# A nanobody on a NIPSNAP protein, one swap at a time

The surface this nanobody covers on a NIPSNAP family protein from Streptomyces syringium combines helices, a short loop and an exposed strand, with charged side chains scattered among aromatic ones. Every structure and binding outcome here is computed, and none has been measured.

The target: MITCVVEYTINPDRIEAFERFAERWMALVDTHGGEHHGYFLPSEGASDKALALFSFPSLAAYEEYRTLFGRHPDFVEADRIRDDSGCVLRYERTFMRPLLPRRR

The starting nanobody, numbered straight along its chain rather than by an antibody scheme: QVQLVESGGGLVQPGGSLRLSCAASGFTFNDYDMNWYRQVPGQGLEWVTSISDRGRIHYADSVKGRFTVSRDNPKSTVSLQMNSLKPEDTGVYYCMADSMTGHAGAHWGQGTQVTVSS

In silico complex, binder last:
């Protein structure tokens, strides 16, 4: 299991577009072999930071999923929300090994 | 203005070798993961290998031990050494760049044909 952590610097004036972008990506991950853990939006403190977390069974599974980026129409359309609105100023992806609470 | 240009494809006999190269321009190469994918005839796009911005390498099981990926950041190139080639390695090989940081999505090259046939 590998977890991708995405740290966003967003344009706060375009938060509604960012929310639409996030909803599309949560669905895309869940329907294409991943498990999305959600987006975390500004509340108190910095107004321009957001976080998203999602997991895949392995890095190989994630790399197969990446074949859709820039090619599959639903992925292109989701990216167009970001690109047309300018809601994302910068992002960084980090891949981490999850250490999760034991389930009963 | 982003460009990825693959080269080095061709016709080779089973057991032979080829070295592919991908030249990048129009973006900060050092900040990108570089990836090789292939389009196999009659099949979809298949991941072959990745080399991260920090040099971490992963291979698909079907090519482990036969293929070696490398990057030359000063020259903005990624290379794929393919040894012990098999007919099932036949396909169009694509270079793909994906930023771990940035403003845009993935960039794809136009591909180079590799044909393994006796």
């Amino acid at each position: 299991m590998i977890t991708c952590v995405v740290e966003y610097t967003i344009n706060p004036d375009r938060i509604e577009a960012f929310e639409r972008f996030a909803e599309r990506w949560m669905a895309l991950v869940d329907t294409h072999g991943g498990e999305h853990h959600g987006y975390f939006l500004p509340s108190e403190g910095a107004s321009d930071k957001a976080l998203a977390l999602f997991s895949f069974p392995s890095l190989a599974a994630y790399e197969e999923y990446r074949t859709l980026f820039g090619r599959h129409p639903d992925f292109v359309e989701a990216d167009r929300i970001r690109d047309d609105s300018g809601c994302v100023l910068r992002y960084e992806r980090t891949f981490m090994r999850p250490l999760l609470p034991r389930r009963r | 203005q982003v460009q990825l240009v693959e080269s080095g494809g061709g016709l080779v006999q089973p057991g032979g070798s080829l070295r592919l190269s991908c030249a990048a321009s129009g973006f900060t190469f050092n900040d990108y993961d570089m990836n090789w994918y292939r389009q196999v005839p009659g099949q979809g796009l298949e991941w072959v290998t990745s080399i991260s911005d920090r040099g971490r390498i992963h291979y698909a099981d079907s090519v482990k031990g036969r293929f070696t990926v490398s990057r030359d950041n000063p020259k903005s190139t990624v290379s794929l050494q393919m040894n012990s080639l098999k007919p099932e390695d036949t396909g169009v090989y694509y270079c793909m760049a994906d930023s771990m940081t940035g403003h845009a999505g993935a960039h794809w090259g136009q591909g180079t044909q590799v044909t393994v046939s006796s």

At the start, the binder's framework residues Tyr37, Leu45, Trp47 and Trp108 cover the target from Ala60 to Arg71. Target Arg66 meets binder Asp33, Asn35, Met96 and Asp98, while the binder's third variable loop, CDR3, runs along the target strand from Leu89 to Phe95. Each variant is built on the current lead, the best design so far, and compared with it.

## CDR3 along the strand

The binder takes the swap G102F, and the predicted outcome for binding is a decline. Gly102 makes a backbone-to-backbone hydrogen bond with target Tyr91, whereas the phenylalanine variant has no reliable pose. Glycine fits tight spaces and unusual backbone angles, and either could matter here.

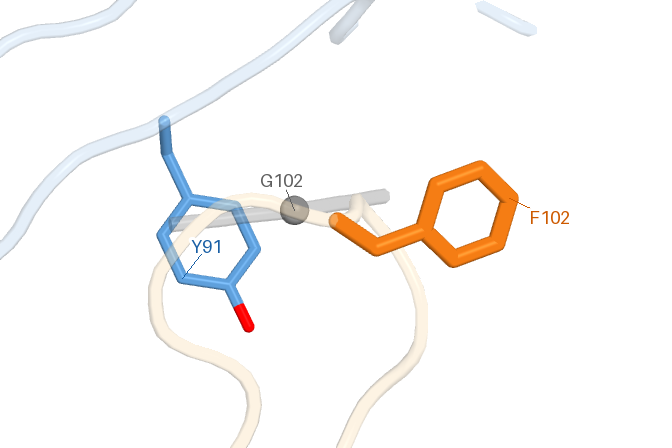
G102F near target Tyr91, with the variant laid onto the earlier pose, the old side chain in gray, the new one in orange and target residues in blue. These views use one predicted model apiece and draw its polar contacts as dashes; the text follows the consensus of the predictions, so the two can differ.

Against the current lead, the G102D variant loses on predicted affinity. Again, a defined bond to target Tyr91 gives way to an uncertain placement. Since both an aromatic ring and a small acid fare worse, the trouble may be having a side chain here at all. Gly102 stays.

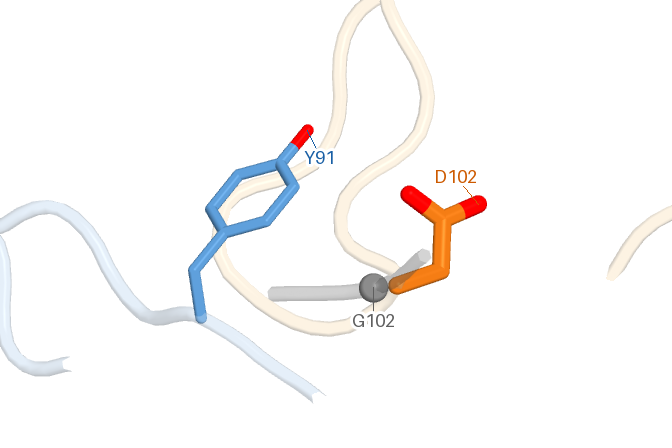
G102D near target Tyr91, with the variant laid onto the earlier pose.

Looking at S99F, the computed binding verdict is neutral. Binder Ser99 hydrogen-bonds through its backbone to target Arg93, and Phe99 does so to Tyr91 instead. The loop seems able to settle elsewhere along the strand, with no evident benefit from the ring. The lead is unchanged.

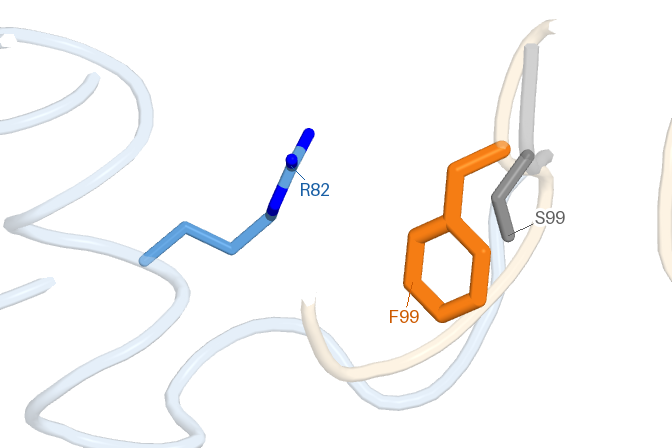
S99F and target Arg82, with the old binder laid onto the new pose.

## Around target Arg66

With D98E, binding to the target rises, per model. In CDR3, Asp98 already forms salt bridges with target Arg66 and Arg93. Glu98 keeps both, and adds contact with Phe69 and a hydrogen bond to Tyr91. Its extra methylene plausibly lets the same charge reach further into this cluster of arginines and rings.

Elsewhere, binder Trp47 meets target Leu59 and binder Asp53 pairs with target Arg90, although binder Arg54 also comes close to that positive charge. This variant becomes the current lead.

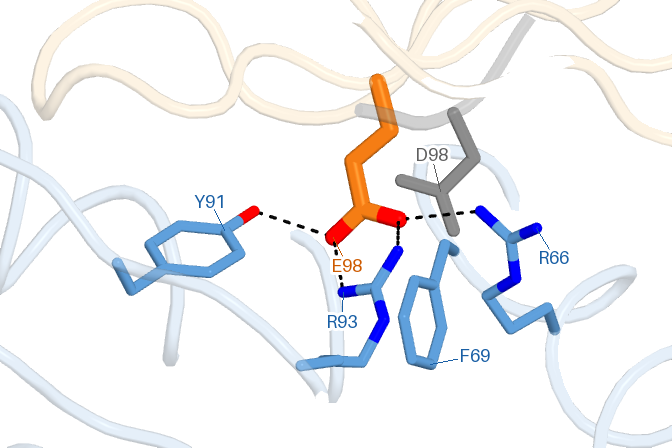
D98E among target Arg66, Phe69, Tyr91 and Arg93.

## CDR3 near the Arg82 helix

Once S99N+G102L is introduced, the modelled interaction weakens sharply. In the current lead, Ser99 bonds through its backbone to target Tyr91, and Gly102 brushes Arg82, Asp83, Val88 and Leu89. The variant cannot be placed with confidence. Earlier results make the leucine a suspect, but the swaps are not separated, and both are dropped.

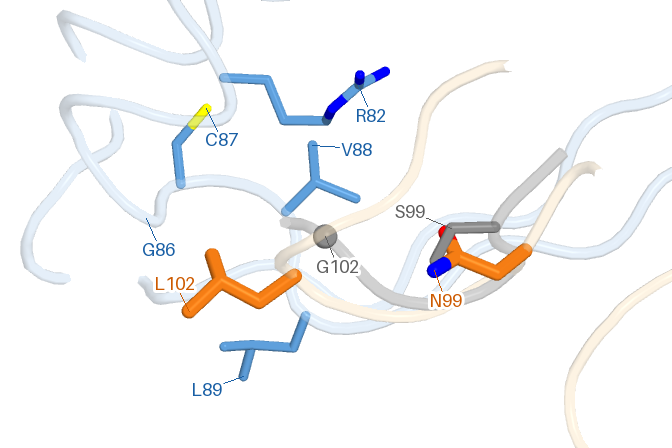
S99N+G102L with target Arg82, Gly86, Cys87, Val88 and Leu89.

With G105W in place, the target is predicted to be engaged far worse than by the current lead. Binder Gly105 lies lightly against target Asp79, Arg82 and Asp83, and with tryptophan no dependable pose emerges. A large, rigid ring may be hard to accommodate beside this charged helix, so the glycine stays.

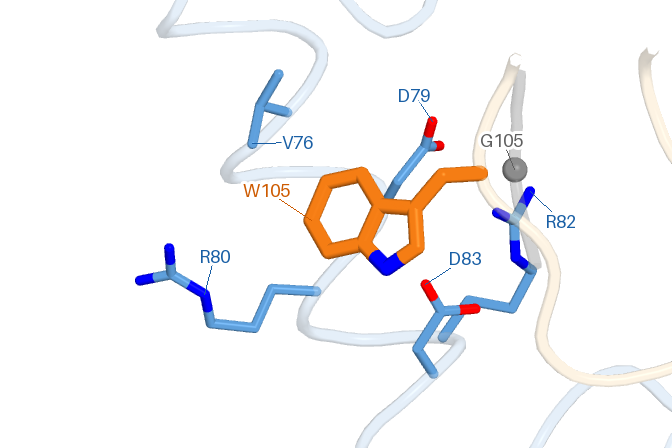
G105W beside target Val76, Asp79, Arg80, Arg82 and Asp83.

## The rim, from Arg90 to Leu59

The binder takes D31L+R54V, and the predicted outcome is a steep decline. Asp31 in CDR1 grazes target Arg90, while Arg54 in CDR2 sits near that like charge but also forms a salt bridge with target Glu92. The variant's position on the target is uncertain. Hydrophobic side chains probably suit this charged rim poorly, though neither swap can be blamed alone. The pair is discarded.

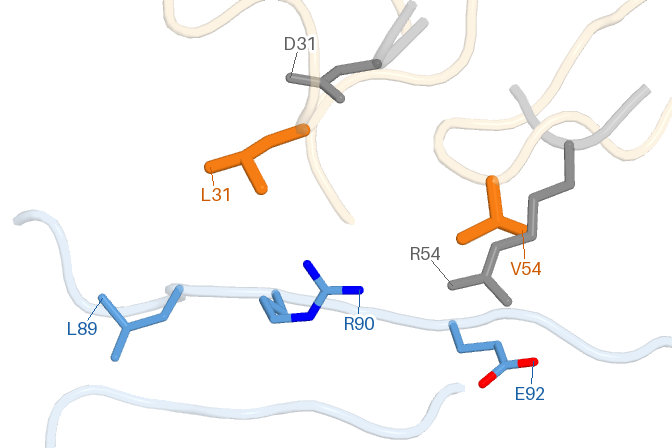
D31L+R54V with target Leu89, Arg90 and Glu92.

Against the current lead, the H58Y variant wins on predicted affinity. His58 in CDR2 rests against target Leu59, and Tyr58 reaches Phe95 as well. The larger ring likely covers this hydrophobic patch more fully. Tyr58 is carried forward.

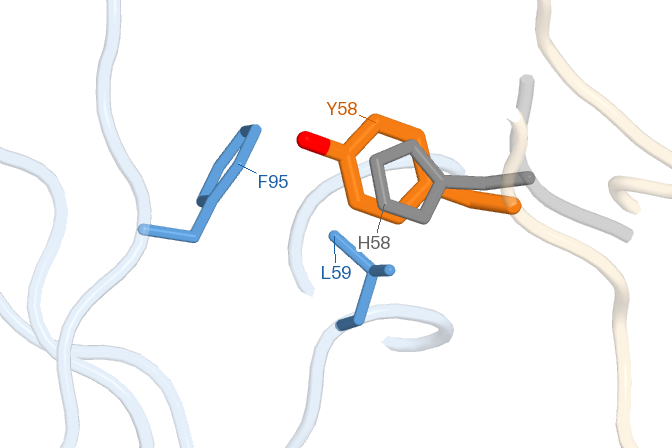
H58Y next to target Leu59 and Phe95.

Looking at F29G+T101I, the computed verdict is favorable. Position 29 in CDR1 has no lasting target contact before or after. In CDR3, Thr101 skims target Val88, Leu89 and Arg90, and Ile101 skims only Leu89 and Arg90. Those contacts do not explain the gain.

Elsewhere, binder Asp33 gains a salt bridge to target Arg66 and Glu98 settles against target Tyr91, which suggests a small adjustment in fit. Both swaps enter the lead, with their separate contributions unknown.

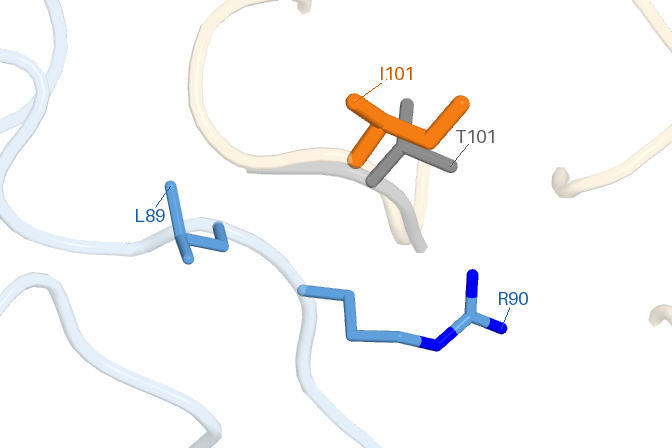
T101I beside target Leu89 and Arg90.

## Edges of the footprint

With G105R, binding holds steady, per model. Where Gly105 only brushes target Arg82, Arg105 forms a salt bridge with Asp83, and binder Ile101 and Ala104 gain contact with the strand. However, Glu98 and Trp108 lose their contacts with target Phe69, and Gly102 loses a backbone hydrogen bond to Arg82. Gains and losses appear to cancel, and the lead stands.

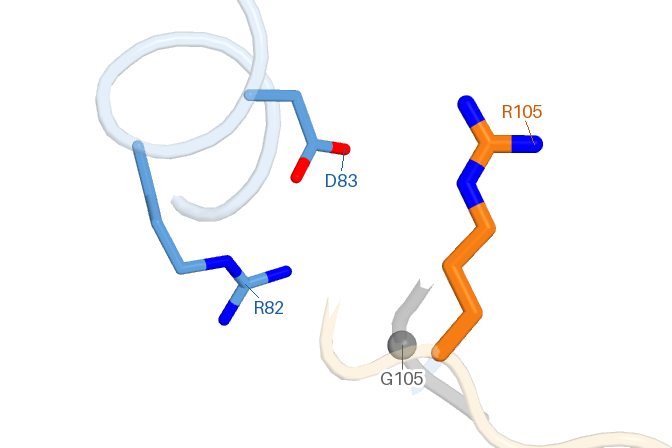
G105R with target Arg82 and Asp83.

Once I57T is introduced, the modelled interaction persists essentially unaltered. Neither side chain at this CDR2 position keeps contact with the target, which may be why added polarity matters little. Binder Gly102 loses its bond to target Arg82 here too, at no apparent cost. The swap is not kept.

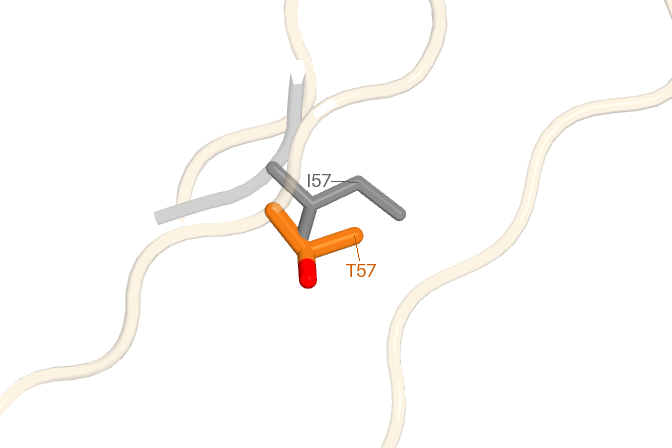
I57T, with no target residue close enough to draw.

## Leu59, Arg66 and the strand

With Y58W+M100A in place, the target is predicted to be engaged about as well as by the current lead. At binder position 58, tyrosine in this lead and tryptophan in the variant both lean on target Leu59. Ala100 keeps Met100's backbone pairing with target Tyr91 but gives up the packing against it. The backbone may matter most at position 100, though the swaps could also offset each other. Neither is adopted.

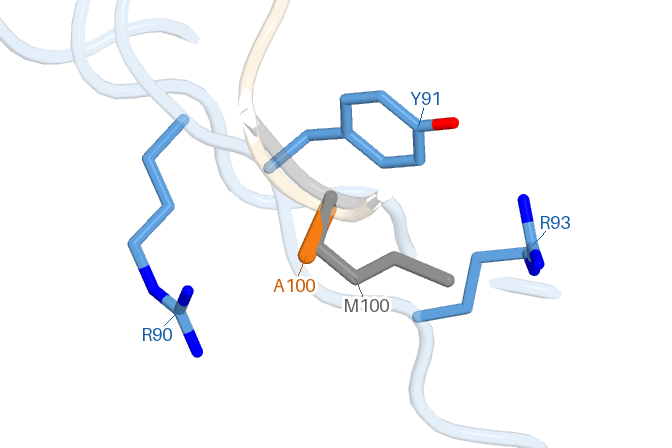
M100A with target Arg90, Tyr91 and Arg93.

The binder takes N35Y+Y58F, and the predicted outcome is a large decline. Like Asn35 in CDR1, Tyr35 hydrogen-bonds to target Arg66, and it also presses against that residue and Glu63. Phe58 keeps the contact with target Leu59. Meanwhile, the binder loses the salt bridge from Asp33 to Arg66, the packing of Glu98 against Tyr91 and the bond from Gly102 to Arg82.

Tyr35 may crowd the network around Arg66, but the missing hydroxyl at position 58 cannot be ruled out as a cause. The lead keeps Asn35 and Tyr58.

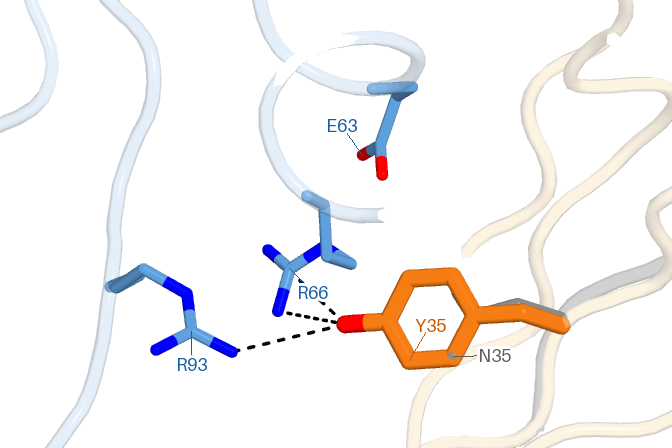
N35Y among target Glu63, Arg66 and Arg93.

Against the current lead, the S99A variant ties on predicted affinity. Ala99 makes the same backbone hydrogen bond to target Tyr91 as Ser99, so the serine hydroxyl looks dispensable. Binder Ile101 gains contact with target Arg90, while Gly102 lets go of Arg82. Ser99 remains.

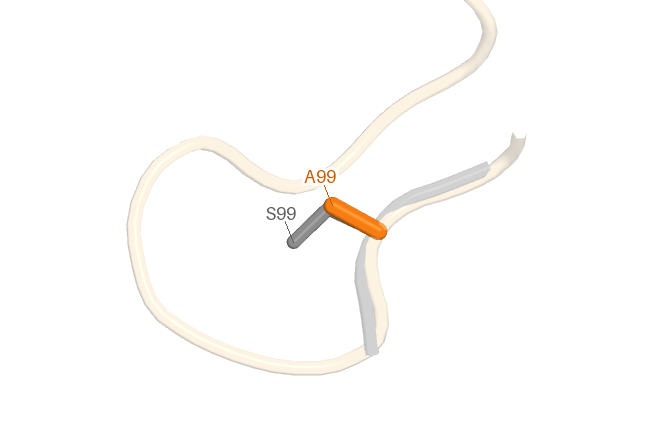
S99A, with no target residue close enough to draw.

## CDR3 facing Asp79 and Arg82

Looking at G105Q, the computed verdict is neutral. Glycine just reaches target Arg82, while glutamine makes glancing contact with Val76, Asp79, Arg80, Arg82 and Asp83. Binder Ala104 gains backbone hydrogen bonds to Arg82 and Asp83, and Ile101 meets Arg90, but Gly102 loses its bond to Arg82. A flexible polar side chain seems tolerated without finding a firm partner, and the lead is retained.

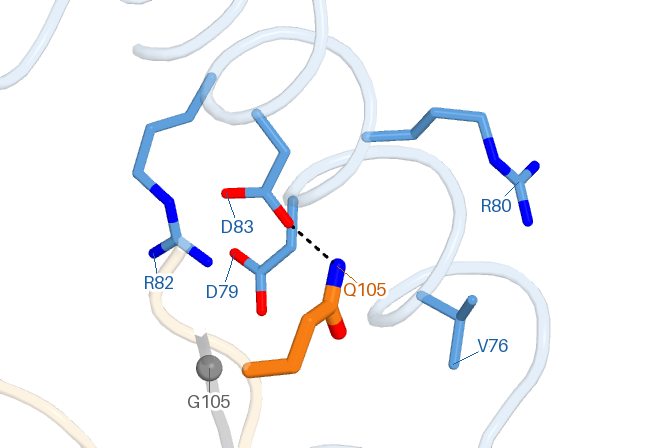
G105Q along target Val76, Asp79, Arg80, Arg82 and Asp83.

With G105R+A106G, binding rises, per model. In place of glycine's faint contact with target Arg82, Arg105 nestles against Trp25, Phe69 and Asp79 and forms a salt bridge with Asp79, despite the nearby positive charges of Arg82 and Arg93. Ala106 rested on Phe69, which Gly106 only grazes. Binder Tyr58 regains target Phe95, while Glu98 loses Phe69 and Gly102 loses its backbone bonds to Arg82 and Leu89.

G105R alone was neutral and paired with Asp83, so Gly106 may supply the room or flexibility for arginine to reach this aromatic site. A106G is not tested alone, so that remains an inference. Both swaps are kept.

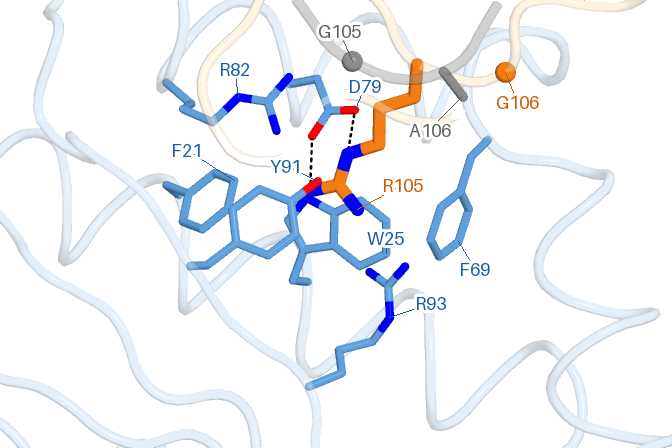
G105R+A106G with target Phe21, Trp25, Phe69, Asp79, Arg82, Tyr91 and Arg93.

## What this surface wants

The best design overall carries F29G+H58Y+D98E+T101I+G105R+A106G. It is predicted to bind far better than the starting nanobody, with a confidently modelled interface.

Its sequence: QVQLVESGGGLVQPGGSLRLSCAASGFTGNDYDMNWYRQVPGQGLEWVTSISDRGRIYYADSVKGRFTVSRDNPKSTVSLQMNSLKPEDTGVYYCMAESMIGHARGHWGQGTQVTVSS

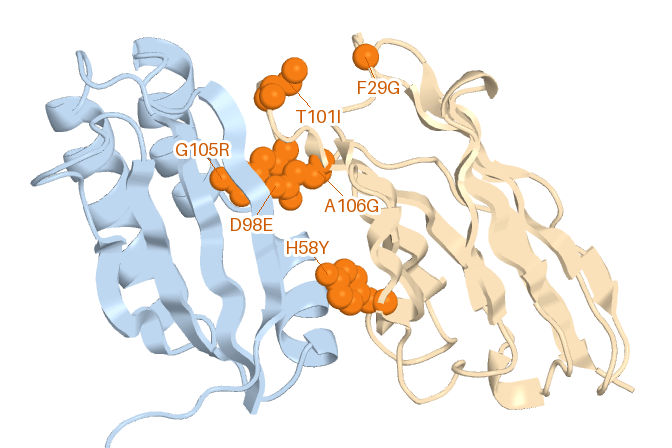
The final complex, with the target in pale blue, the binder in pale orange and side chains that differ from the start as orange spheres.

The predictions favor acidic and polar partners for target Arg66 and Arg93: binder Asp33, Asn35 and Glu98, where glutamate outdoes aspartate. They favor tyrosine over histidine at binder position 58, over target Leu59 and Phe95. Arginine at 105 is favored together with glycine at 106, reaching target Trp25, Phe69 and Asp79.

Binder positions 99 and 100 hold target Tyr91 through their backbones and appear to allow some side-chain variety. On the rim, binder Asp31 and Asp53 pair with target Arg90, and Arg54 and Arg56 with Glu92. Framework Tyr37, Leu45, Trp47 and Trp108 supply largely aromatic packing, though their importance is untested.

The predictions argue against replacing Gly102, putting tryptophan at 105, making positions 31 and 54 hydrophobic together, or combining Tyr35 with Phe58. Overall, they favor side chains that complement the target's charges and reach its aromatic patches while leaving the network around Arg66 intact.